# Substitutions in a minibinder against a leucine-rich repeat protein

The target was a leucine-rich repeat superfamily protein from Hexamita inflata, or possibly one domain of it: MTCYKNALNSFTYRHDGSSFSESVLNQFGDYNFSRLNLEQFNVNDLHLNVLRLNLSHNNIFELNFVYCFPNIRVLNILDTLITDFECLKYLQKLRMLFVDEKYFDAVVQILGTDKRKRKIWINGKKLVI

The starting design was this 69-residue minibinder: QKLKIDIDEILDLVEKKFEEFLAANGKNKKSKKKKKKHSSSADVEVAAWIYNQYFPEFIEQFIREQEQQ

Predicted structure:
């Protein structure tokens, strides 16, 4: 199944009353695409306004979309098919990451190659890397 | 007057809340009898859920505080 930007914009909101709350959150950079049966997350443009991105519980397997979101502070990729996390190094402002526990050590190693110490939370554990 | 919201300040508040919840809830698994049906493997999912509950509340609080100024 292919998921396009327009489909992503229409799917995460319940359009009864709560969609207004999510629309306000989008204005502050919070985008939730969890549990949408996505197999691809295709991003066409650079989106500097995205600060929090939730893609958990989908069947996506590539992480290279993060190049379109350089300002992410919070990324949730729990329960996905991603296995290569090298792209996380490009998220210089990342503060909180949720990733399947089996990849915890690999992600810590990847983020530890950053030359600058940074405080980050991974899976609810605060790490100084 | 432009509303100026510093997302990183909001994240600082959410992180404090997260620390409070983890300290209150999180750490008796290993030191005790283990299995109390807290075997939901979702400890990480719960942390993600807690984080998502507080972010909008703090956004609204910041908006209210700026309007009072």
């Amino acid at each position: 199944m292919t998921c396009y930007k327009n489909a992503l914009n229409s799917f995460t909101y319940r359009h009864d009353g709560s969609s207004f709350s999510e629309s306000v959150l989008n204005q502050f950079g919070d985008y939730n695409f969890s549990r949408l049966n996505l197999e691809q997350f295709n991003v066409n443009d650079l989106h500097l306004n995205v600060l929090r991105l939730n893609l958990s519980h989908n069947n996506i397997f590539e992480l290279n979309f993060v190049y379109c979101f350089p300002n992410i502070r919070v990324l949730n990729i729990l329960d996905t098919l991603i296995t290569d996390f090298e792209c996380l190094k490009y998220l210089q402002k990342l503060r909180m990451l949720f990733v399947d526990e089996k990849y915890f050590d690999a992600v810590v190693q990847i983020l530890g190659t950053d030359k600058r110490k940074r405080k980050i939370w991974i899976n609810g554990k605060k790490l100084v890397i | 007057q432009k509303l100026k919201i510093d997302i990183d300040e909001i994240l600082d508040l959410v992180e404090k809340k997260f620390e409070e919840f983890l300290a209150a809830n999180g750490k008796n698994k290993k030191s005790k009898k283990k299995k109390k049906k807290h075997s939901s493997s979702a400890d990480v999912e719960v942390a993600a859920w807690i984080y998502n509950q507080y972010f909008p509340e703090f956004i609204e609080q910041f908006i209210r505080e700026q309007e009072q100024q």

The site lay across several strands of the target and the loops and helices beside them. It mixed aromatic residues (F20, F28, F98, W121), other nonpolar ones (V74, L78, M96) and basic ones (R52, R73, R95, K126). Every structure and binding effect described here was computed, and none was measured.

Each variant was made from the current lead, the best design up to that point, and compared with it. All substitutions were in the binder. The first lead was the starting design, which the modelling could not place reliably on the target.

## 1. L11M

L11M, in the binder's first helix, was predicted to be neutral. With leucine there had been no dependable pose, whereas methionine was modelled against target R73, V74 and R95. Its flexible, nonpolar chain can lie along a valine and the hydrocarbon stems of arginines, but this fit brought no overall advantage. L11 was kept.

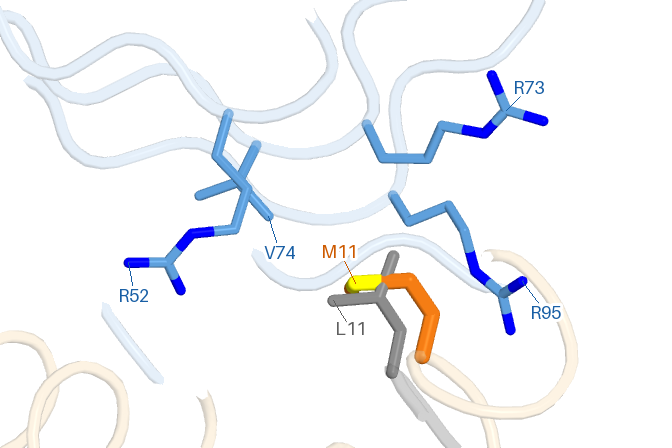
L11M is shown near target R52, R73, V74 and R95, with the old side chain in gray, the new one in orange and target residues in blue. Here and below, any dashes link polar atoms that lie close in one sampled model; the text goes by what most predictions agree on, which may be fewer bonds.

## 2. L3Y

With L3Y, in the binder's N-terminal loop, predicted affinity rose sharply. A design that had lacked a settled pose now rested Y3 against target F28. Tyrosine offers a broad, flat ring to an exposed phenylalanine, and that pairing may have helped fix the binder's orientation, although one contact hardly explains so large a change. This variant became the current lead.

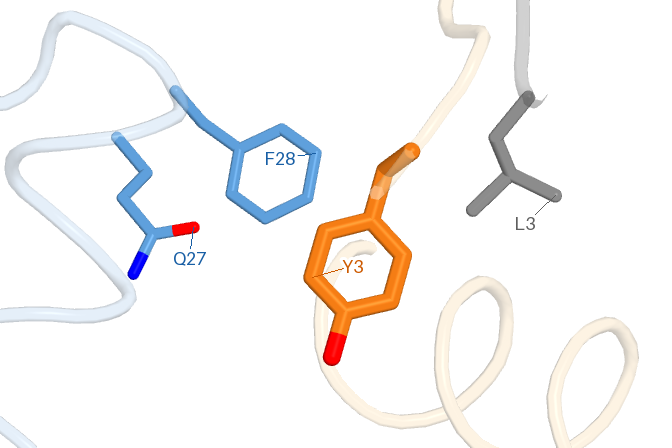
L3Y is shown with target Q27 and F28.

## 3. D12L

D12L, in the first helix, gave a much poorer predicted binder. Aspartate had formed a salt bridge with target R95, and with leucine the whole binder lost its reliable placement. Leucine is similar in shape but can neither balance the arginine's charge nor accept its hydrogen bonds, which suggested that this polar link helped hold the pose. D12 stayed.

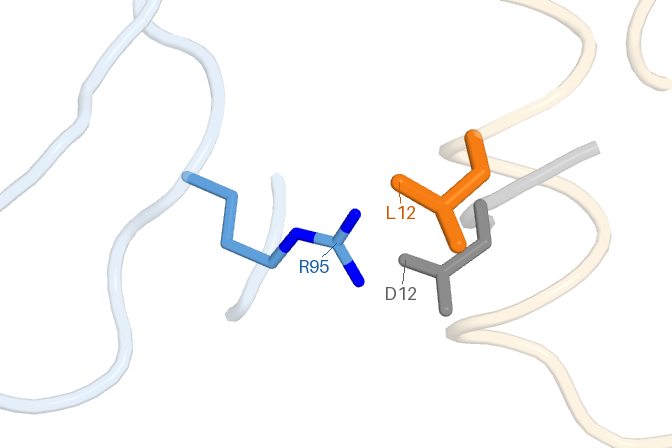
D12L is shown with target R95.

## 4. K36Y

Introducing K36Y in the loop between the binder's helices left predicted affinity about the same. Lysine had only grazed target K125, and tyrosine found no lasting partner. Removing a positive charge near another might seem useful, but this position apparently lay too far out to matter. The lead was unchanged.

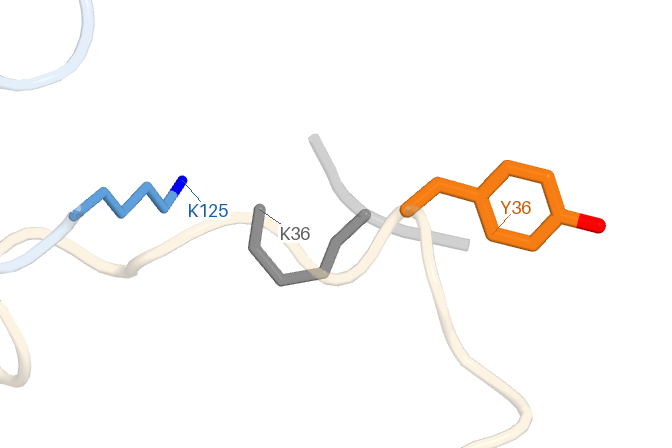
K36Y is shown with target K125.

## 5. F18L and F55Y

F18L in the first helix and F55Y in the second were together predicted to be deleterious. F18 had covered target M96, W121 and G124, while the smaller leucine reached only W121. F55 had lain against target L25, D30 and R52; tyrosine kept R52 and hydrogen-bonded to it, but left the other two. Hydrogen bonds from binder E45 to target H57 and from binder N52 to target R52 also disappeared.

One new hydrogen bond evidently did not offset these losses. Neither substitution could be blamed individually, and both were dropped.

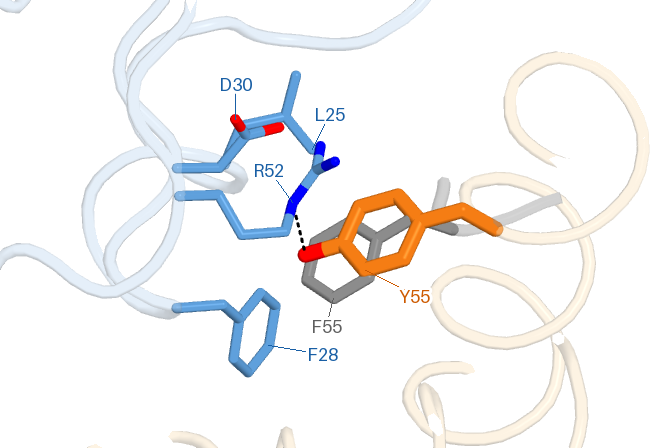
F55Y is shown with target L25, F28, D30 and R52.

## 6. V44T

The modelled interface deteriorated with V44T, in the second helix. Like valine, threonine sat against target L78 and N123, and it added a hydrogen bond to N123. Elsewhere, binder L11 and V14 gained nonpolar contacts, but binder H38, E45 and F55 lost their links to target E101, H57 and D30, respectively.

Threonine replaces one methyl group of valine with a hydroxyl. Shielding that group from water beside a leucine may have cost more than the hydrogen bond returned. V44 was retained.

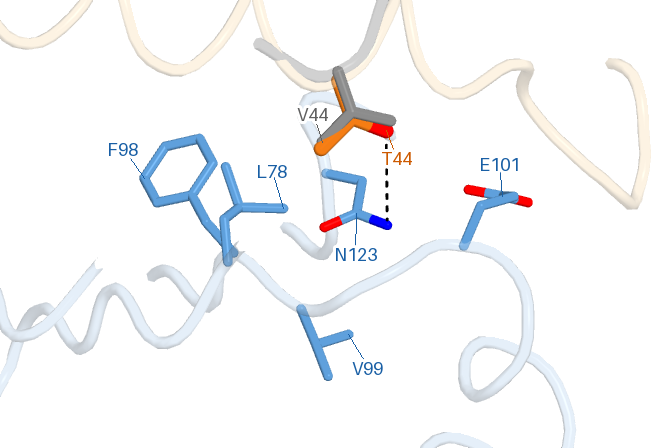
V44T is shown with target L78, F98, V99, E101 and N123.

## 7. D12Y

D12Y was expected to hurt severely. The salt bridge to target R95 was lost, and, as with leucine, no trustworthy pose remained. An aromatic ring can stack on an arginine, but here it seemed unable to stand in for a compact, negatively charged group. The variant was discarded.

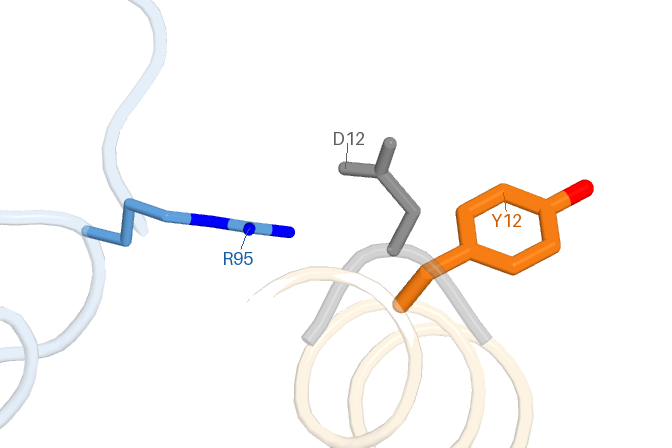
D12Y is shown with target R95.

## 8. I63V

I63V, late in the second helix, made little difference to predicted affinity. Isoleucine had touched target F28, and valine touched both F20 and F28, while the binder's H38 lost its contacts with target E101 and D105. This aromatic patch appeared to accept either branched, nonpolar side chain. The lead kept I63.

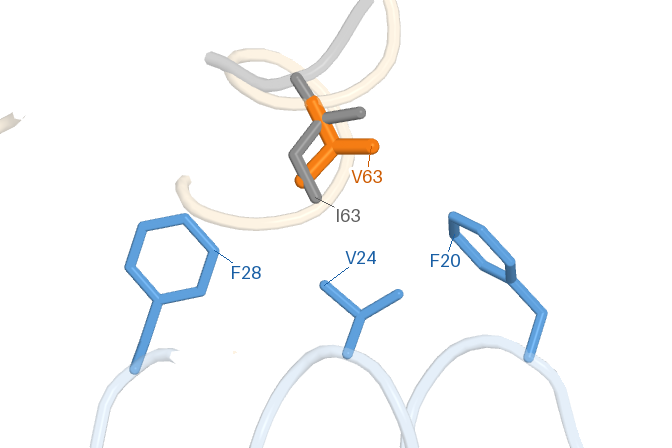
I63V is shown with target F20, V24 and F28.

## 9. L22S and H38N

Predicted affinity fell when L22S, in the first helix, was combined with H38N, in the connecting loop. L22 had leaned on target W121, whereas serine merely brushed G124. H38 had contacted target E101 and F104 and hydrogen-bonded to D105, but asparagine made no persistent contact. Binder S39, E45 and N52 also lost hydrogen bonds, although L11 and V14 gained packing.

A small, polar serine is a poor cover for a tryptophan ring, so L22S was a plausible cause, but the loop change could also have contributed. Neither was carried forward.

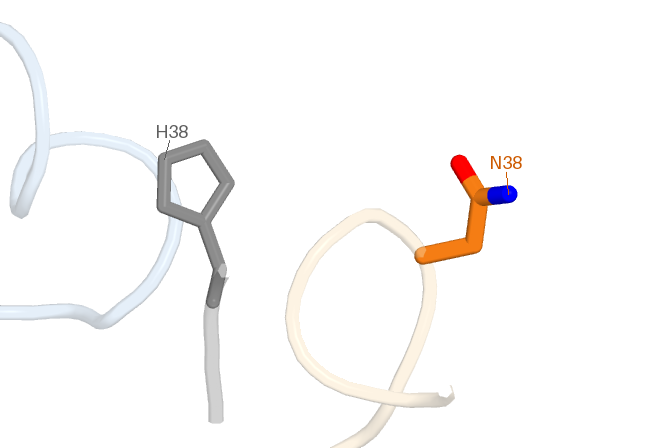
H38N is shown with the old binder laid onto the new pose, and no target residue is close enough to be drawn.

## 10. E15L

The variant carrying E15L, in the first helix, was a poorer predicted binder. Glutamate had made another salt bridge to target R95. Leucine instead packed against target M96 and W121, and binder L11 picked up target V74. These were chemically sensible nonpolar contacts, yet the charge pair seems to have been worth more. E15 remained, one helical turn from D12 and sharing its arginine.

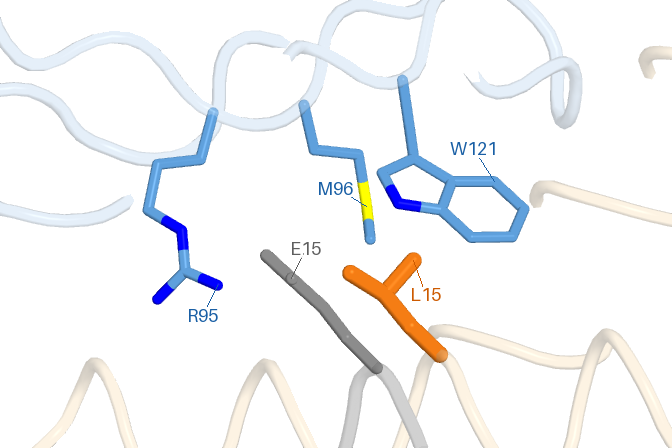
E15L is shown with target R95, M96 and W121.

## 11. E60I

E60I, in the second helix, was predicted to be deleterious. Both side chains lay against target F20, so the local contacts did not explain the result. Farther away, binder L11 and V14 gained packing while H38, E45 and N52 lost hydrogen bonds, perhaps through a shift of the whole binder. A nearby aromatic ring did not guarantee that a more hydrophobic residue would help, and E60 was kept.

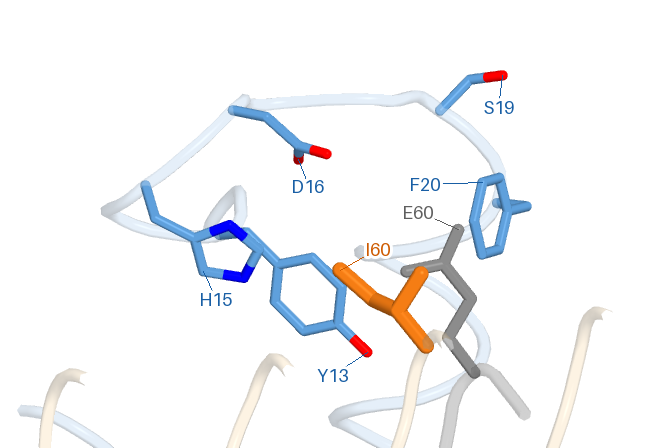
E60I is shown with target Y13, H15, D16, S19 and F20.

## 12. E19D

Shortening an acidic side chain in the first helix with E19D was expected to hurt. Aspartate preserved both the contact with target W121 and the salt bridge to target K126. However, binder F18 left target G124, H38 left target E101 and E45 lost its hydrogen bond to target H57, while L11 and V14 again gained packing.

The shorter chain may have needed a different pose to reach the same partners, and aspartate is also less favorable in helices than glutamate. The lead retained E19.

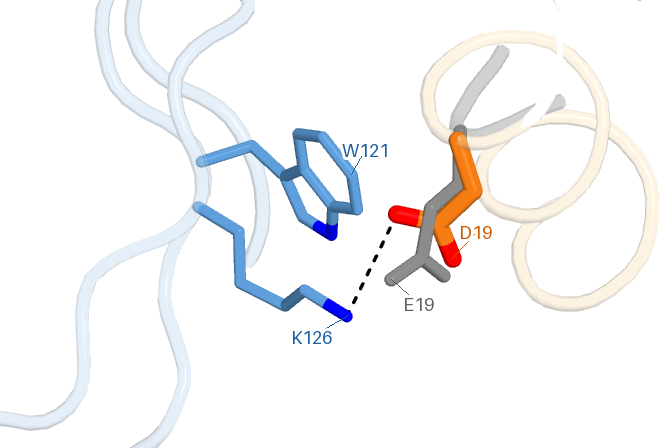
E19D is shown with target W121 and K126.

## 13. D12T

With D12T, predicted affinity fell, though less steeply than with leucine or tyrosine. Threonine replaced the salt bridge to target R95 with a hydrogen bond. Binder L11 and V14 gained contacts, E45 lost its bond to target H57, and I63 moved off target F28.

The series suggested that a small hydrogen-bond acceptor could preserve a pose, but that a negative charge served R95 better. D12 stayed in place.

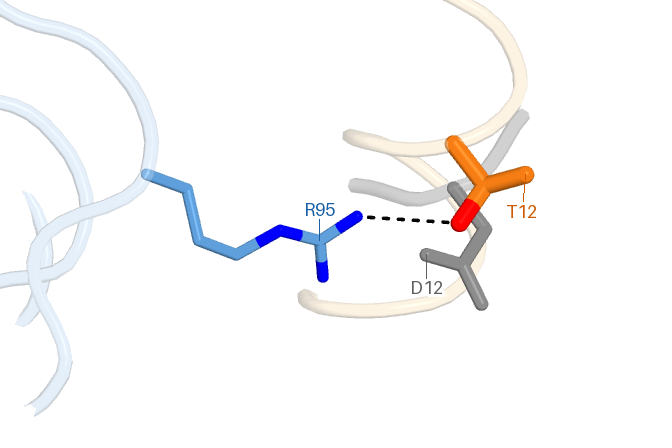
D12T is shown with target R95.

## 14. P56D

The modelled interface improved with P56D, in the second helix. Proline had only skimmed target F20 and L25, whereas aspartate packed against F20 and formed a salt bridge with target R14. Binder L11 gained target V74, and F55 gave up target L25 and D30.

Proline lacks the backbone hydrogen that a regular helix uses for bonding, so its removal may have mattered as much as any new contact, or more. This variant became the current lead.

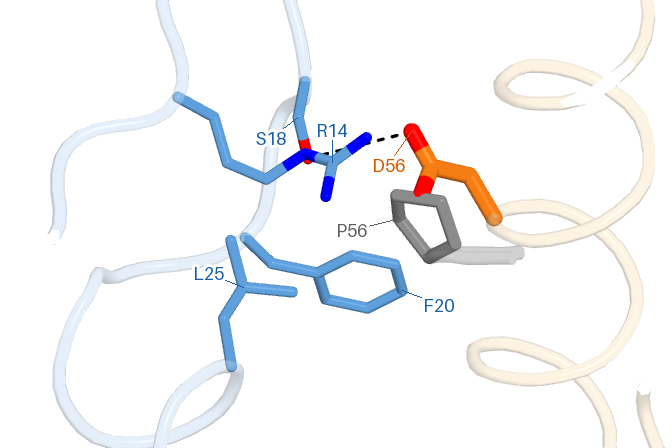
P56D is shown with target R14, S18, F20 and L25.

## 15. F18M and S41N

F18M in the first helix and S41N in the second were jointly predicted to be beneficial. Methionine lay on target W121, as phenylalanine did in the current lead. Serine had had no regular partner, but asparagine reached target L78 and D100 and hydrogen-bonded to the backbone of E101. Nearby, binder V44 gained target F98 and E45 gained target L78.

Asparagine's longer reach and amide group suit an exposed stretch of backbone, though this variant alone could not divide the credit. Both substitutions entered the lead.

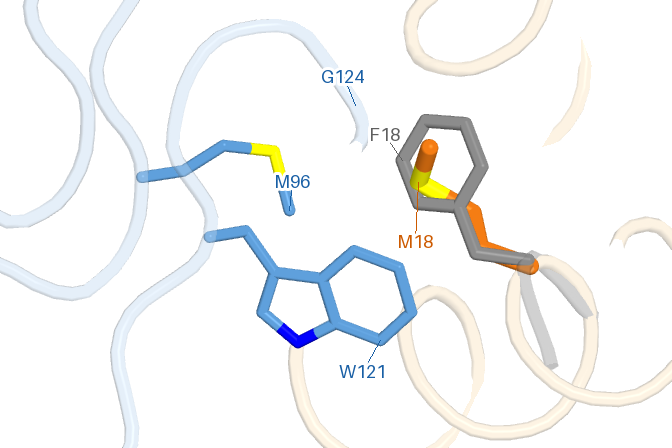
F18M is shown with target M96, W121 and G124.

## 16. M18F

Restoring phenylalanine with M18F was predicted to be neutral. The ring kept methionine's contact with target W121 and added G124, so either large, nonpolar residue seemed adequate. Because N41 was still present, this comparison pointed to S41N as the source of the preceding gain. The lead kept M18.

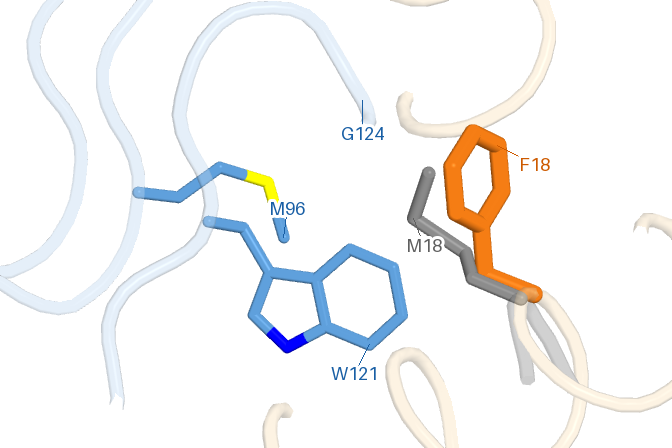
M18F is shown with target M96, W121 and G124.

## 17. D56Y

Predicted affinity held roughly steady with D56Y. In the current lead, aspartate had only slight contact with target F20 and no longer showed the salt bridge to R14. Tyrosine packed against target L25, while binder I10 and F62 gained contacts with target F28.

That two such different residues fared alike suggested that the earlier benefit came from removing proline more than from adding charge. D56 was retained.

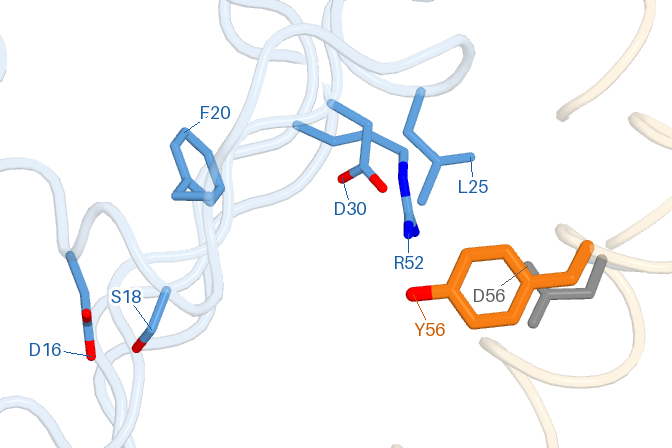
D56Y is shown with target D16, S18, F20, L25, D30 and R52.

## The final design and what the target favored

The best design was the lead from variant 15, carrying L3Y, F18M, S41N and P56D. It had a confidently modelled interface and was a far better predicted binder than the start.

Its sequence was: QKYKIDIDEILDLVEKKMEEFLAANGKNKKSKKKKKKHSSNADVEVAAWIYNQYFDEFIEQFIREQEQQ

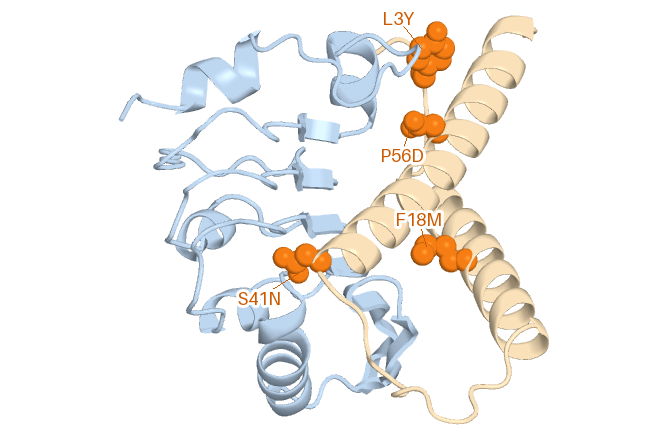
The whole final complex is shown with the target in pale blue, the binder in pale orange and the side chains that differ from the start as orange spheres.

Along the binder's first helix, the predictions favored acidic residues facing the target's basic ones. D8, D12 and E15 all paired with target R95, D8 also reached R73, and E19 met K126. Aspartate was preferred at position 12, and glutamate at 15 and 19. Beside them, nonpolar L11 covered target V74, while M18 and L22 lay on target W121, with phenylalanine serving about as well at 18.

In the second helix, the predictions favored asparagine at 41, reaching the backbone of target E101, and nonpolar valine at 44, against target L78 and F98. Binder Y51, N52 and F55 surrounded target R52, E45 bonded to target H57, and I59 and I63 covered target F20 and F28. Several of these positions were never varied, so their roles rested on the model alone. Tyrosine at binder position 3 brought the largest gain, although its final contact was a backbone hydrogen bond to target Q27, and the reason for its advantage remained uncertain.

The predictions argued against removing the charges facing target R95, shortening E19, putting a hydroxyl at 44 or isoleucine at 60, and keeping proline at 56. Extra hydrophobic contacts or a new hydrogen bond did not reliably help, particularly when they displaced a salt bridge or established packing.